# A Helical Minibinder Against a Plasmid Stabilization Protein

The starting design is a 64-residue minibinder that lays two helices against its target, a plasmid stabilization system protein from Pseudomonadota. All structures and binding outcomes here are computed from models of the complex, not measured.

Target sequence: MPIIRSPAAEGDLVDIWLAIANDSPRAADHFLDAIAERILQLAAFPESGPRRPDIGADARALTIGNYLILYRLAEGWIEIVRIVHGARDVSTLF

Starting binder sequence: SKTDEEIVQSNLDTFKGLRKLVPLVEDSGLSEEDKKKVVSEIIEGARKLQEGYKIFVKLVEANN

Predicted complex (target, then binder):
């Protein structure tokens, strides 16, 4: 199942790397690899993230570390909408 | 648009290149102190590029 990352989600990934890289660039790369692996699992199990109707009608979420991967299922494809720290107010992101 | 998609892809490729530069510096013959200085400047440069990209995304979203 094809996966598309929104322009905002691409920017979120860079922000995550930059936030960690000040302490350890290797830890930053490792975490981005872990996010990529979690997203690849959606291709095989598109419904593995619980529905989050509080965020948006079609919203689903996966947790990784202190971050939330927000996505939606379309007809035959997956969109990664945002990747954000779990303390952030997500209600305005969908 | 196709141009917007090209800008997104170019930003990804530029960021990937900046990330690859960090381990090359870490593997260099520089002192540990000098490695930290160089890597710090690379990260600050990446931060500046990210600021520009975020402005682009906001402007595209505001026009939709």
């Amino acid at each position: 199942m094809p996966i598309i990352r929104s322009p905002a989600a691409e920017g979120d990934l860079v922000d995550i790397w930059l936030a960690i890289a000040n302490d350890s660039p290797r830890a930053a790369d490792h975490f981005l690899d872990a996010i990529a692996e979690r997203i690849l699992q959606l291709a095989a199990f598109p419904e593995s993230g619980p529905r989050r109707p509080d965020i948006g009608a079609d919203a689903r979420a996966l947790t990784i570390g202190n971050y939330l991967i927000l996505y939606r299922l379309a007809e035959g494809w997956i969109e990664i909408v945002r990747i954000v720290h779990g303390a952030r107010d997500v209600s305005t992101l969908f | 648009s196709k141009t917007d998609e090209e800008i997104v892809q170019s930003n990804l490729d530029t960021f990937k290149g900046l990330r690859k530069l960090v381990p090359l510096v870490e593997d260099s013959g520089l002192s540990e102190e000098d490695k930290k200085k160089v890597v710090s400047e690379i990260i600050e440069g990446a931060r500046k590029l990210q600021e520009g990209y975020k402005i682009f995304v906001k402007l595209v979203e505001a026009n939709n």

On the binder's first helix, Val8 rests on target Pro7, Leu12 on Glu10, Phe15 on Val14 and Trp17, and Val22 on Pro25. Binder Arg19 lies against target Trp17 and forms a salt bridge with Asp29.

On the second helix, binder Ile43 covers target Trp17 and Ala21, and binder Arg47 hydrogen-bonds to target Asn22. Binder Gln50 and Lys54 meet target Asp15, while binder Tyr53 and Val57 sit by target Pro7.

## The middle of the interface

The Phe15Gly mutation is predicted to destabilize binding. The binder's aromatic ring lies on target Val14 and Trp17, and with glycine the binder cannot be placed reliably. Lost nonpolar surface and a more flexible helix are plausible causes, but the mutant's contacts are unknown.

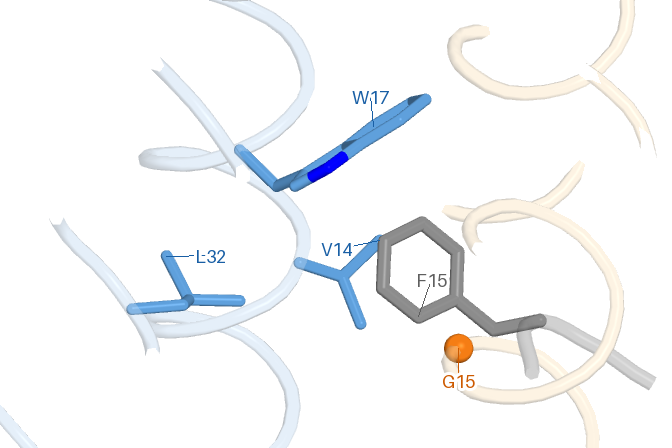
Binder Phe15Gly, with the old side chain in gray, the new residue in orange, and target Val14, Trp17 and Leu32 in blue. In every panel, a dashed line is a polar contact in that particular model; the description keeps to bonds found in a majority of the models.

For the Ala46Trp mutant, predicted affinity falls relative to the starting design. Binder Ala46 only grazes target Leu18. The much larger indole may not fit there, although the mutant yields no trustworthy arrangement in which to check this.

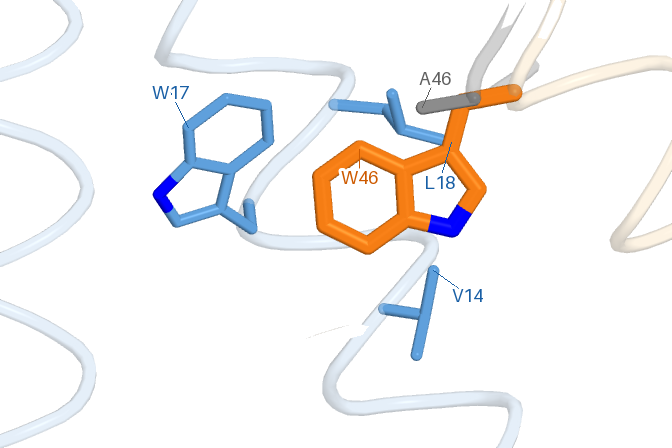
Binder Ala46Trp beside target Val14, Trp17 and Leu18.

In the Gln50Asn mutant, predicted recognition of the target is greatly improved. Both amides hydrogen-bond to target Asp15 and the Gly11 backbone, and both touch Val14. Asparagine, one methylene shorter, gives up packing against Asp15 and Leu18, so it may make the same bonds with less crowding. The gain comes even though binder Glu51 now lies near the like-charged target Asp15. This mutant becomes the best design so far.

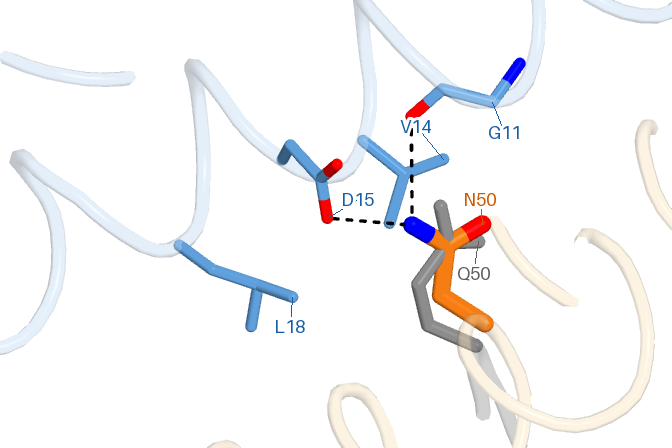
Binder Gln50Asn with target Gly11, Val14, Asp15 and Leu18.

The paired mutations Val39Ile and Arg47Lys are predicted to be neutral for binding. Either residue at binder position 39 just brushes target Pro25, and lysine leans on target Leu18 as arginine does. Binder Ala46 also settles against Leu18, to no evident benefit. Neither mutation is kept.

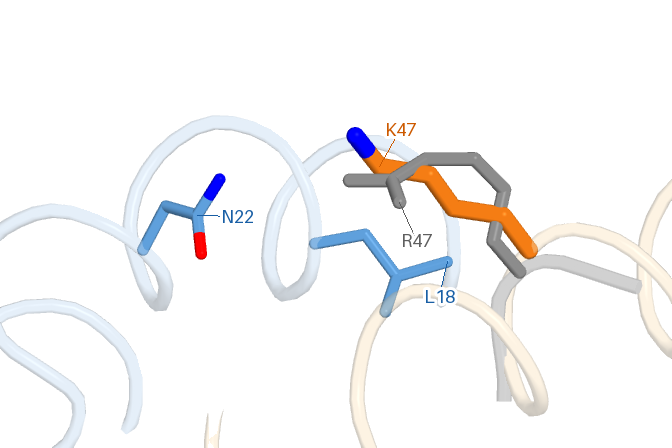
Binder Arg47Lys near target Leu18 and Asn22.

For the Ile43Ser mutant, predicted affinity falls sharply. Isoleucine spreads over target Trp17, Ala21 and Asn22, whereas serine offers only a hydrogen bond to Asn22. Farther away, binder Val57 loses target Ala8. A hydrogen bond that must compete with water is probably poor compensation for buried hydrocarbon.

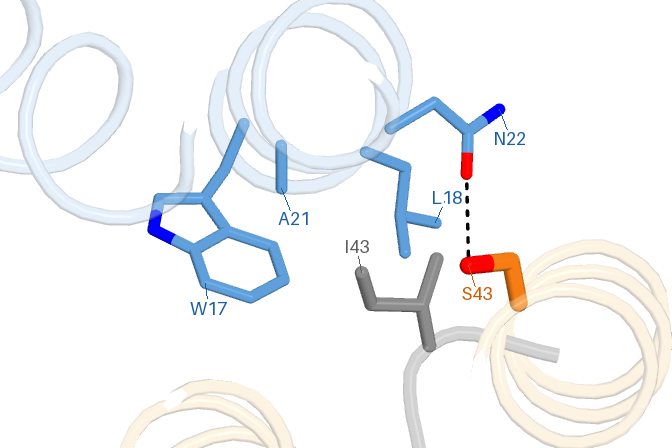
Binder Ile43Ser with target Trp17, Leu18, Ala21 and Asn22.

In the Asn50His mutant, modelled recognition is poorer than in the best design so far. Histidine preserves the hydrogen bonds to target Gly11 and Asp15 and adds packing on both, as well as on Leu18. However, binder Tyr53 loses its packing on target Pro7, and binder Lys54 its packing on target Asp15. The ring may be making room at its neighbors' expense.

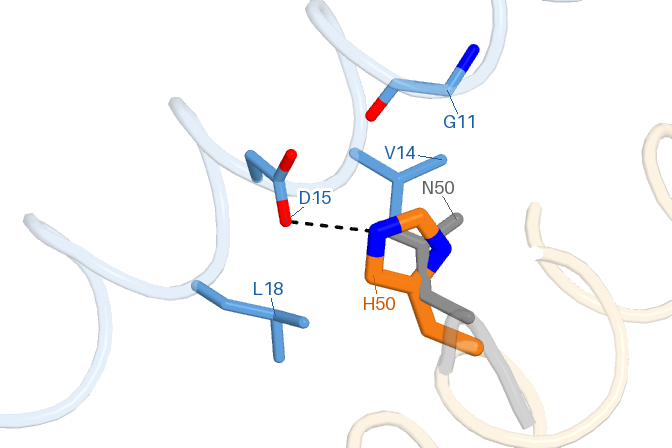
Binder Asn50His among target Gly11, Val14, Asp15 and Leu18.

## Around target Pro25, Asp29 and Trp17

The Pro23Arg mutation is predicted to stabilize binding. Proline makes no lasting contact with the target, but arginine forms a salt bridge with target Asp29, despite coming near the positive Arg26. Replacing proline also restores a backbone NH, which may regularize the first helix. At that helix's other end, binder Asp4 and Ile7 now reach target Pro7, and binder Val8 reaches target Glu10. Pro23Arg is carried forward with Gln50Asn.

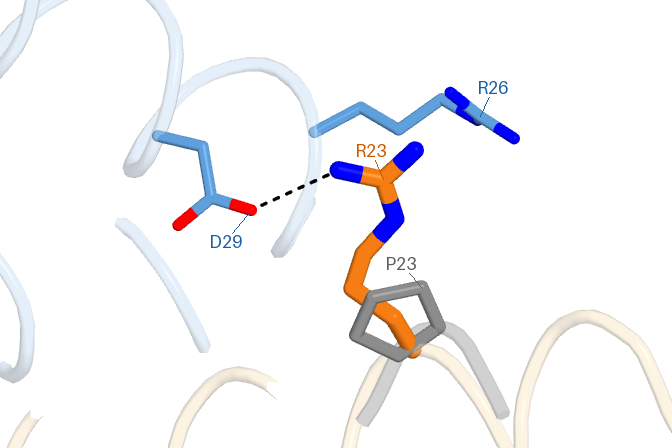
Binder Pro23Arg with target Arg26 and Asp29.

For the Val39Ile mutant, now made alone, computed affinity stays level. Isoleucine skims target Pro25 just as valine does, so the extra carbon appears to find nothing useful to cover. Valine stays.

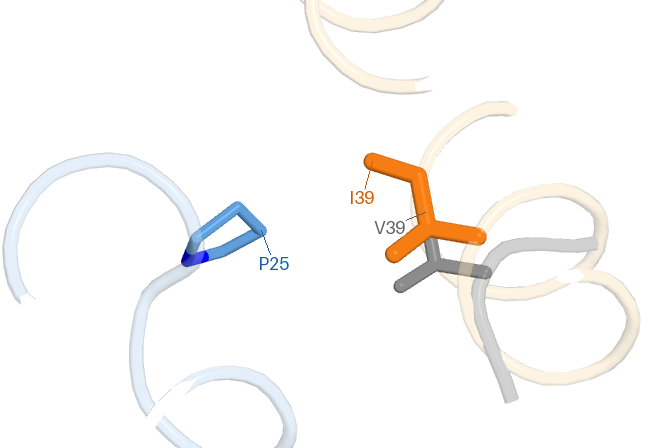
Binder Val39Ile beside target Pro25.

In the Phe15Gly mutant of the best design so far, predicted recognition is far poorer. Here the phenyl ring touches target Val14, Trp17 and Leu32, and glycine holds none of them. The binder shifts: its Leu18 meets target Trp17 and its Arg19 pairs with target Asp33, while its Asp4, Ile7 and Val8 leave target Pro7. The ring therefore seems to anchor the whole first helix.

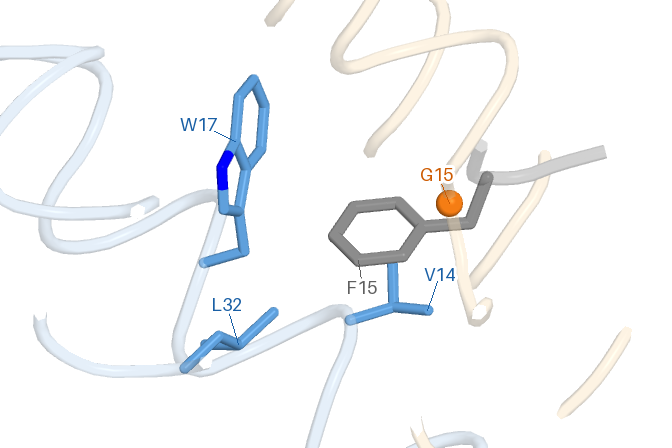
Binder Phe15Gly with target Val14, Trp17 and Leu32.

## From target Pro7 to Leu18

The Val57Phe mutation is expected to destabilize binding. Valine sits against target Pro7, which the larger phenylalanine hardly touches. Binder Asp4 and Ile7 also lose Pro7, and binder Asn50 loses its hydrogen bond to target Gly11, although Asn50 and binder Arg47 gain contacts with target Leu18. The ring probably disturbs the seating of this end of the binder.

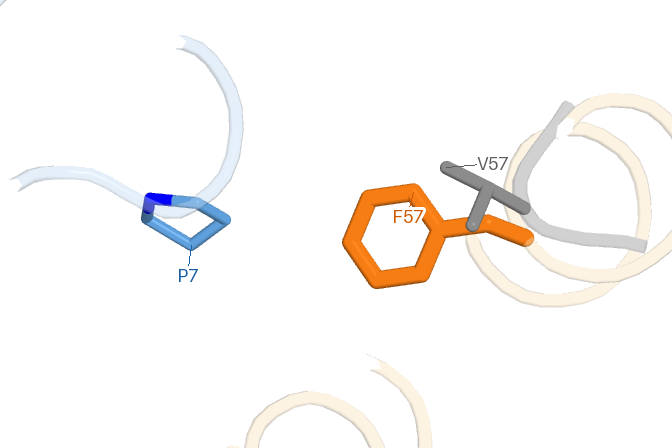
Binder Val57Phe near target Pro7, with the old binder laid onto the new pose.

For the double mutant Asp4Glu and Arg47Thr, predicted affinity falls. Glutamate keeps the contact with target Pro7, though binder Ile7 loses it, and threonine scarcely reaches target Leu18. A short, β-branched residue may suit helical position 47 poorly, but the effects of the two mutations cannot be separated.

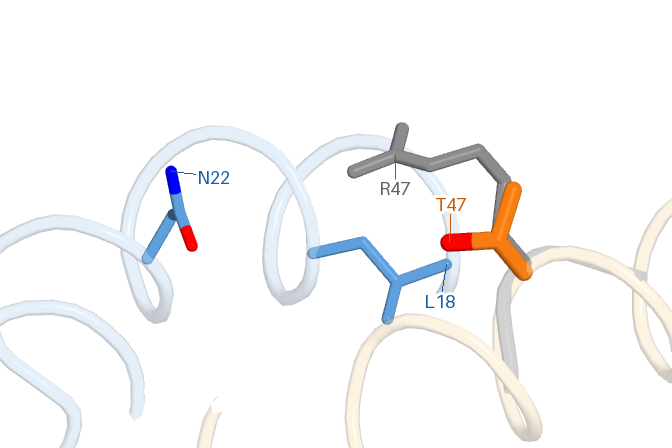
Binder Arg47Thr near target Leu18 and Asn22.

In the Val8Lys mutant, modelled recognition about equals that of the best design so far. Lysine still lies on target Pro7 and Glu10 and adds a hydrogen bond to the backbone of target Arg5. Meanwhile, binder Ile7, Ile43 and Arg47 lose their packing on target Pro7, Trp17 and Leu18, respectively. Gains and losses may cancel, and valine is retained.

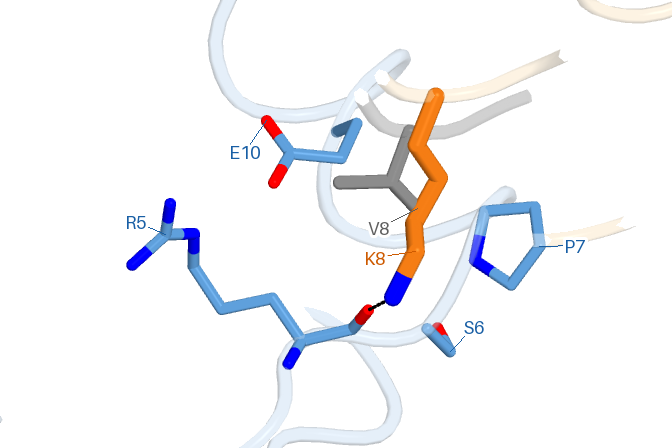
Binder Val8Lys with target Arg5, Ser6, Pro7 and Glu10.

The reversion Asn50Gln is predicted to destabilize binding. Glutamine keeps the hydrogen bonds to target Gly11 and Asp15 and again extends to Leu18. Binder Leu12 gains a backbone hydrogen bond to target Glu10, and binder Glu51 is no longer close to Asp15, while binder Ile7 loses target Pro7. Glutamine and histidine both touch more of the target than asparagine yet fare worse, which suggests that a compact fit matters most here.

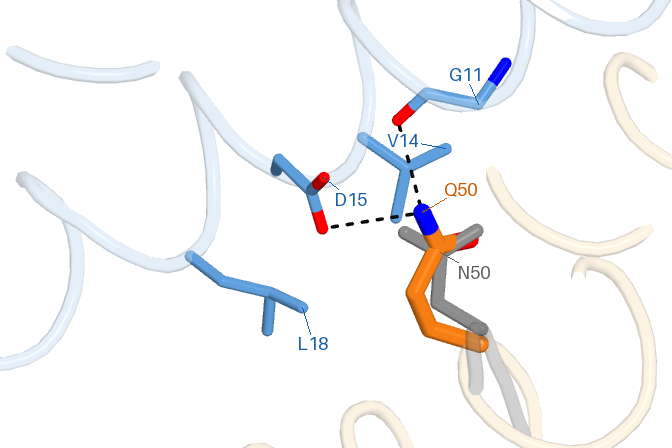
Binder Asn50Gln among target Gly11, Val14, Asp15 and Leu18.

For the double mutant Asn11His and Lys54Leu, computed affinity stays level. Binder position 11 remains at the fringe of the interface, and leucine trades the salt bridge with target Asp15 for packing on Gly11. Binder Asp4, Ile7 and Val8 also lose some packing. The salt bridge seems dispensable in this combination, but the pair is not adopted.

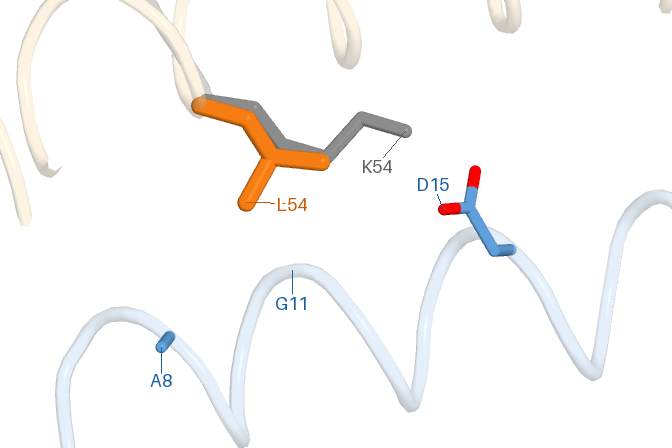
Binder Lys54Leu with target Ala8, Gly11 and Asp15.

## The flanks of target Trp17

In the double mutant Val22Ala and Gly45Ile, predicted recognition is improved over the best design so far. Alanine keeps the contact with target Pro25, and neither residue at position 45 steadily touches the target. Binder Arg23 now nestles against target Pro25, Arg26 and Asp29, while the contacts that binder Asp4, Ile7 and Val8 gained with Pro23Arg disappear. Alanine may allow a closer approach, and replacing glycine may stiffen the second helix, but neither mutation can be credited alone. Both are carried forward.

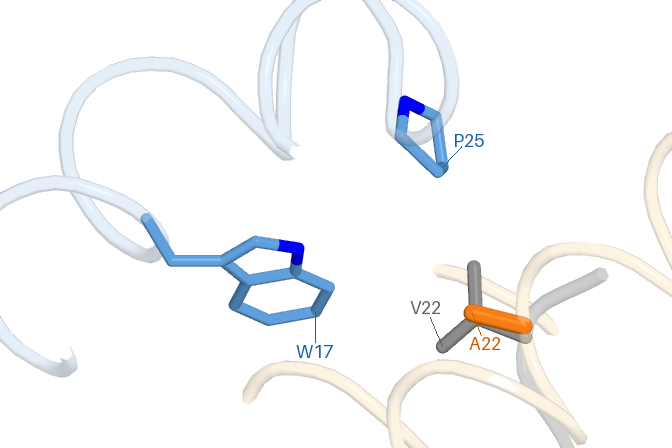
Binder Val22Ala beside target Trp17 and Pro25.

The Arg47Gln mutation is predicted to be neutral for binding. Glutamine rests on target Leu18 as arginine does, and binder Ala22 picks up target Trp17. Taken with the lysine and threonine mutants, this suggests that reach matters more than charge at position 47. Arginine remains.

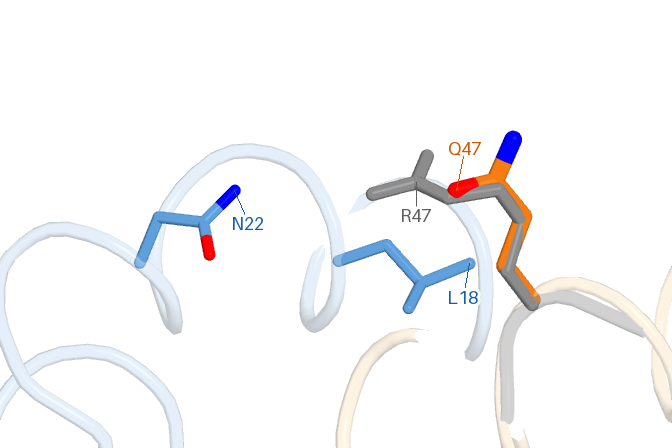
Binder Arg47Gln near target Leu18 and Asn22.

For the double mutant Arg19Met and Lys54Leu, expected affinity holds level. The salt bridges to target Asp29 and Asp15 both vanish, and leucine makes only glancing contacts. Methionine covers target Val14, Trp17 and Leu32, but binder Phe15 loses Trp17 and Leu32. Methionine may thus be taking over nonpolar surface that is already covered. The pair is set aside.

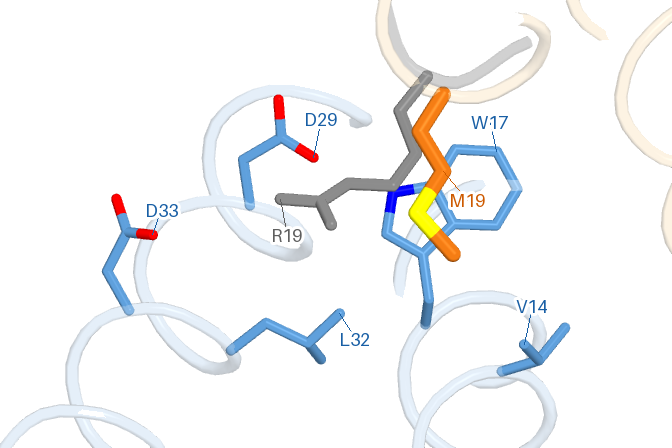
Binder Arg19Met with target Val14, Trp17, Asp29, Leu32 and Asp33.

In the Ala46Leu mutant, predicted recognition is about the same as in the best design so far. Alanine lightly touches target Val14, Trp17 and Leu18, whereas leucine presses against Trp17. Binder Ala22 also meets Trp17 and binder Glu26 hydrogen-bonds to target Ser24, but binder Phe15 again loses target Trp17 and Leu32. Packing appears to be merely redistributed, and alanine stays.

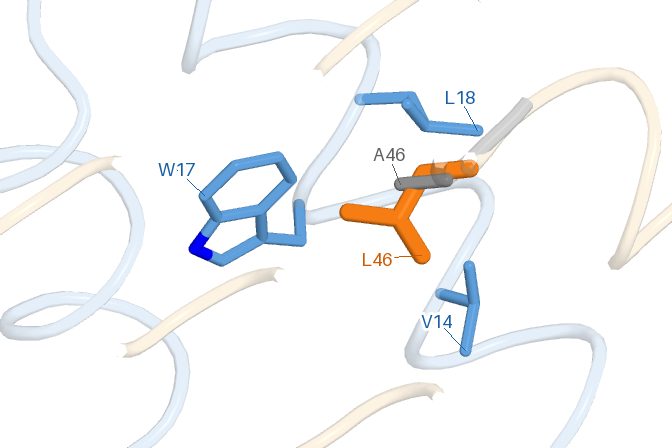
Binder Ala46Leu beside target Val14, Trp17 and Leu18.

## The whole interface

The best design overall carries Val22Ala, Pro23Arg, Gly45Ile and Gln50Asn. It is predicted to bind far better than the starting design, and its interface is modelled with confidence.

Final binder sequence: SKTDEEIVQSNLDTFKGLRKLARLVEDSGLSEEDKKKVVSEIIEIARKLNEGYKIFVKLVEANN

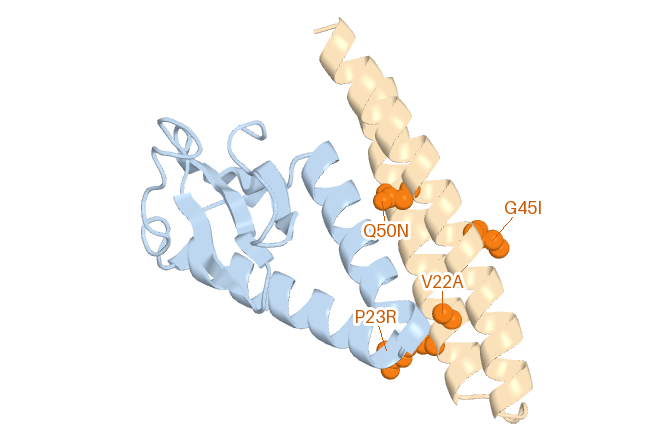
The final complex, with the target in pale blue, the binder in pale orange, and side chains that differ from the start as orange spheres.

The predictions favor a binder that covers the nonpolar patch around target Trp17 from both helices. Binder Phe15 supplies an aromatic ring for target Val14, Trp17 and Leu32, and binder Ile43 a branched hydrocarbon for target Trp17, Ala21 and Asn22. At binder position 50 they favor the short amide of asparagine, hydrogen-bonded to target Asp15 and the Gly11 backbone.

Near target Pro25, the favored arrangement has binder Arg23 paired with target Asp29, while binder Glu26 and Asp27 engage target Arg26. A small residue at binder position 22 is favored together with isoleucine at 45. By target Pro7, a compact valine suits binder position 57. Positions 8, 39 and 47 tolerate some substitution, as do 11, 19 and 54 in the combinations tried.

The predictions argue against stripping the nonpolar side chain from binder position 15 or 43, enlarging Asn50, or placing a bulky aromatic ring at 46 or 57. On this target, they favor side chains that fit without displacing their neighbors over those that simply touch more surface.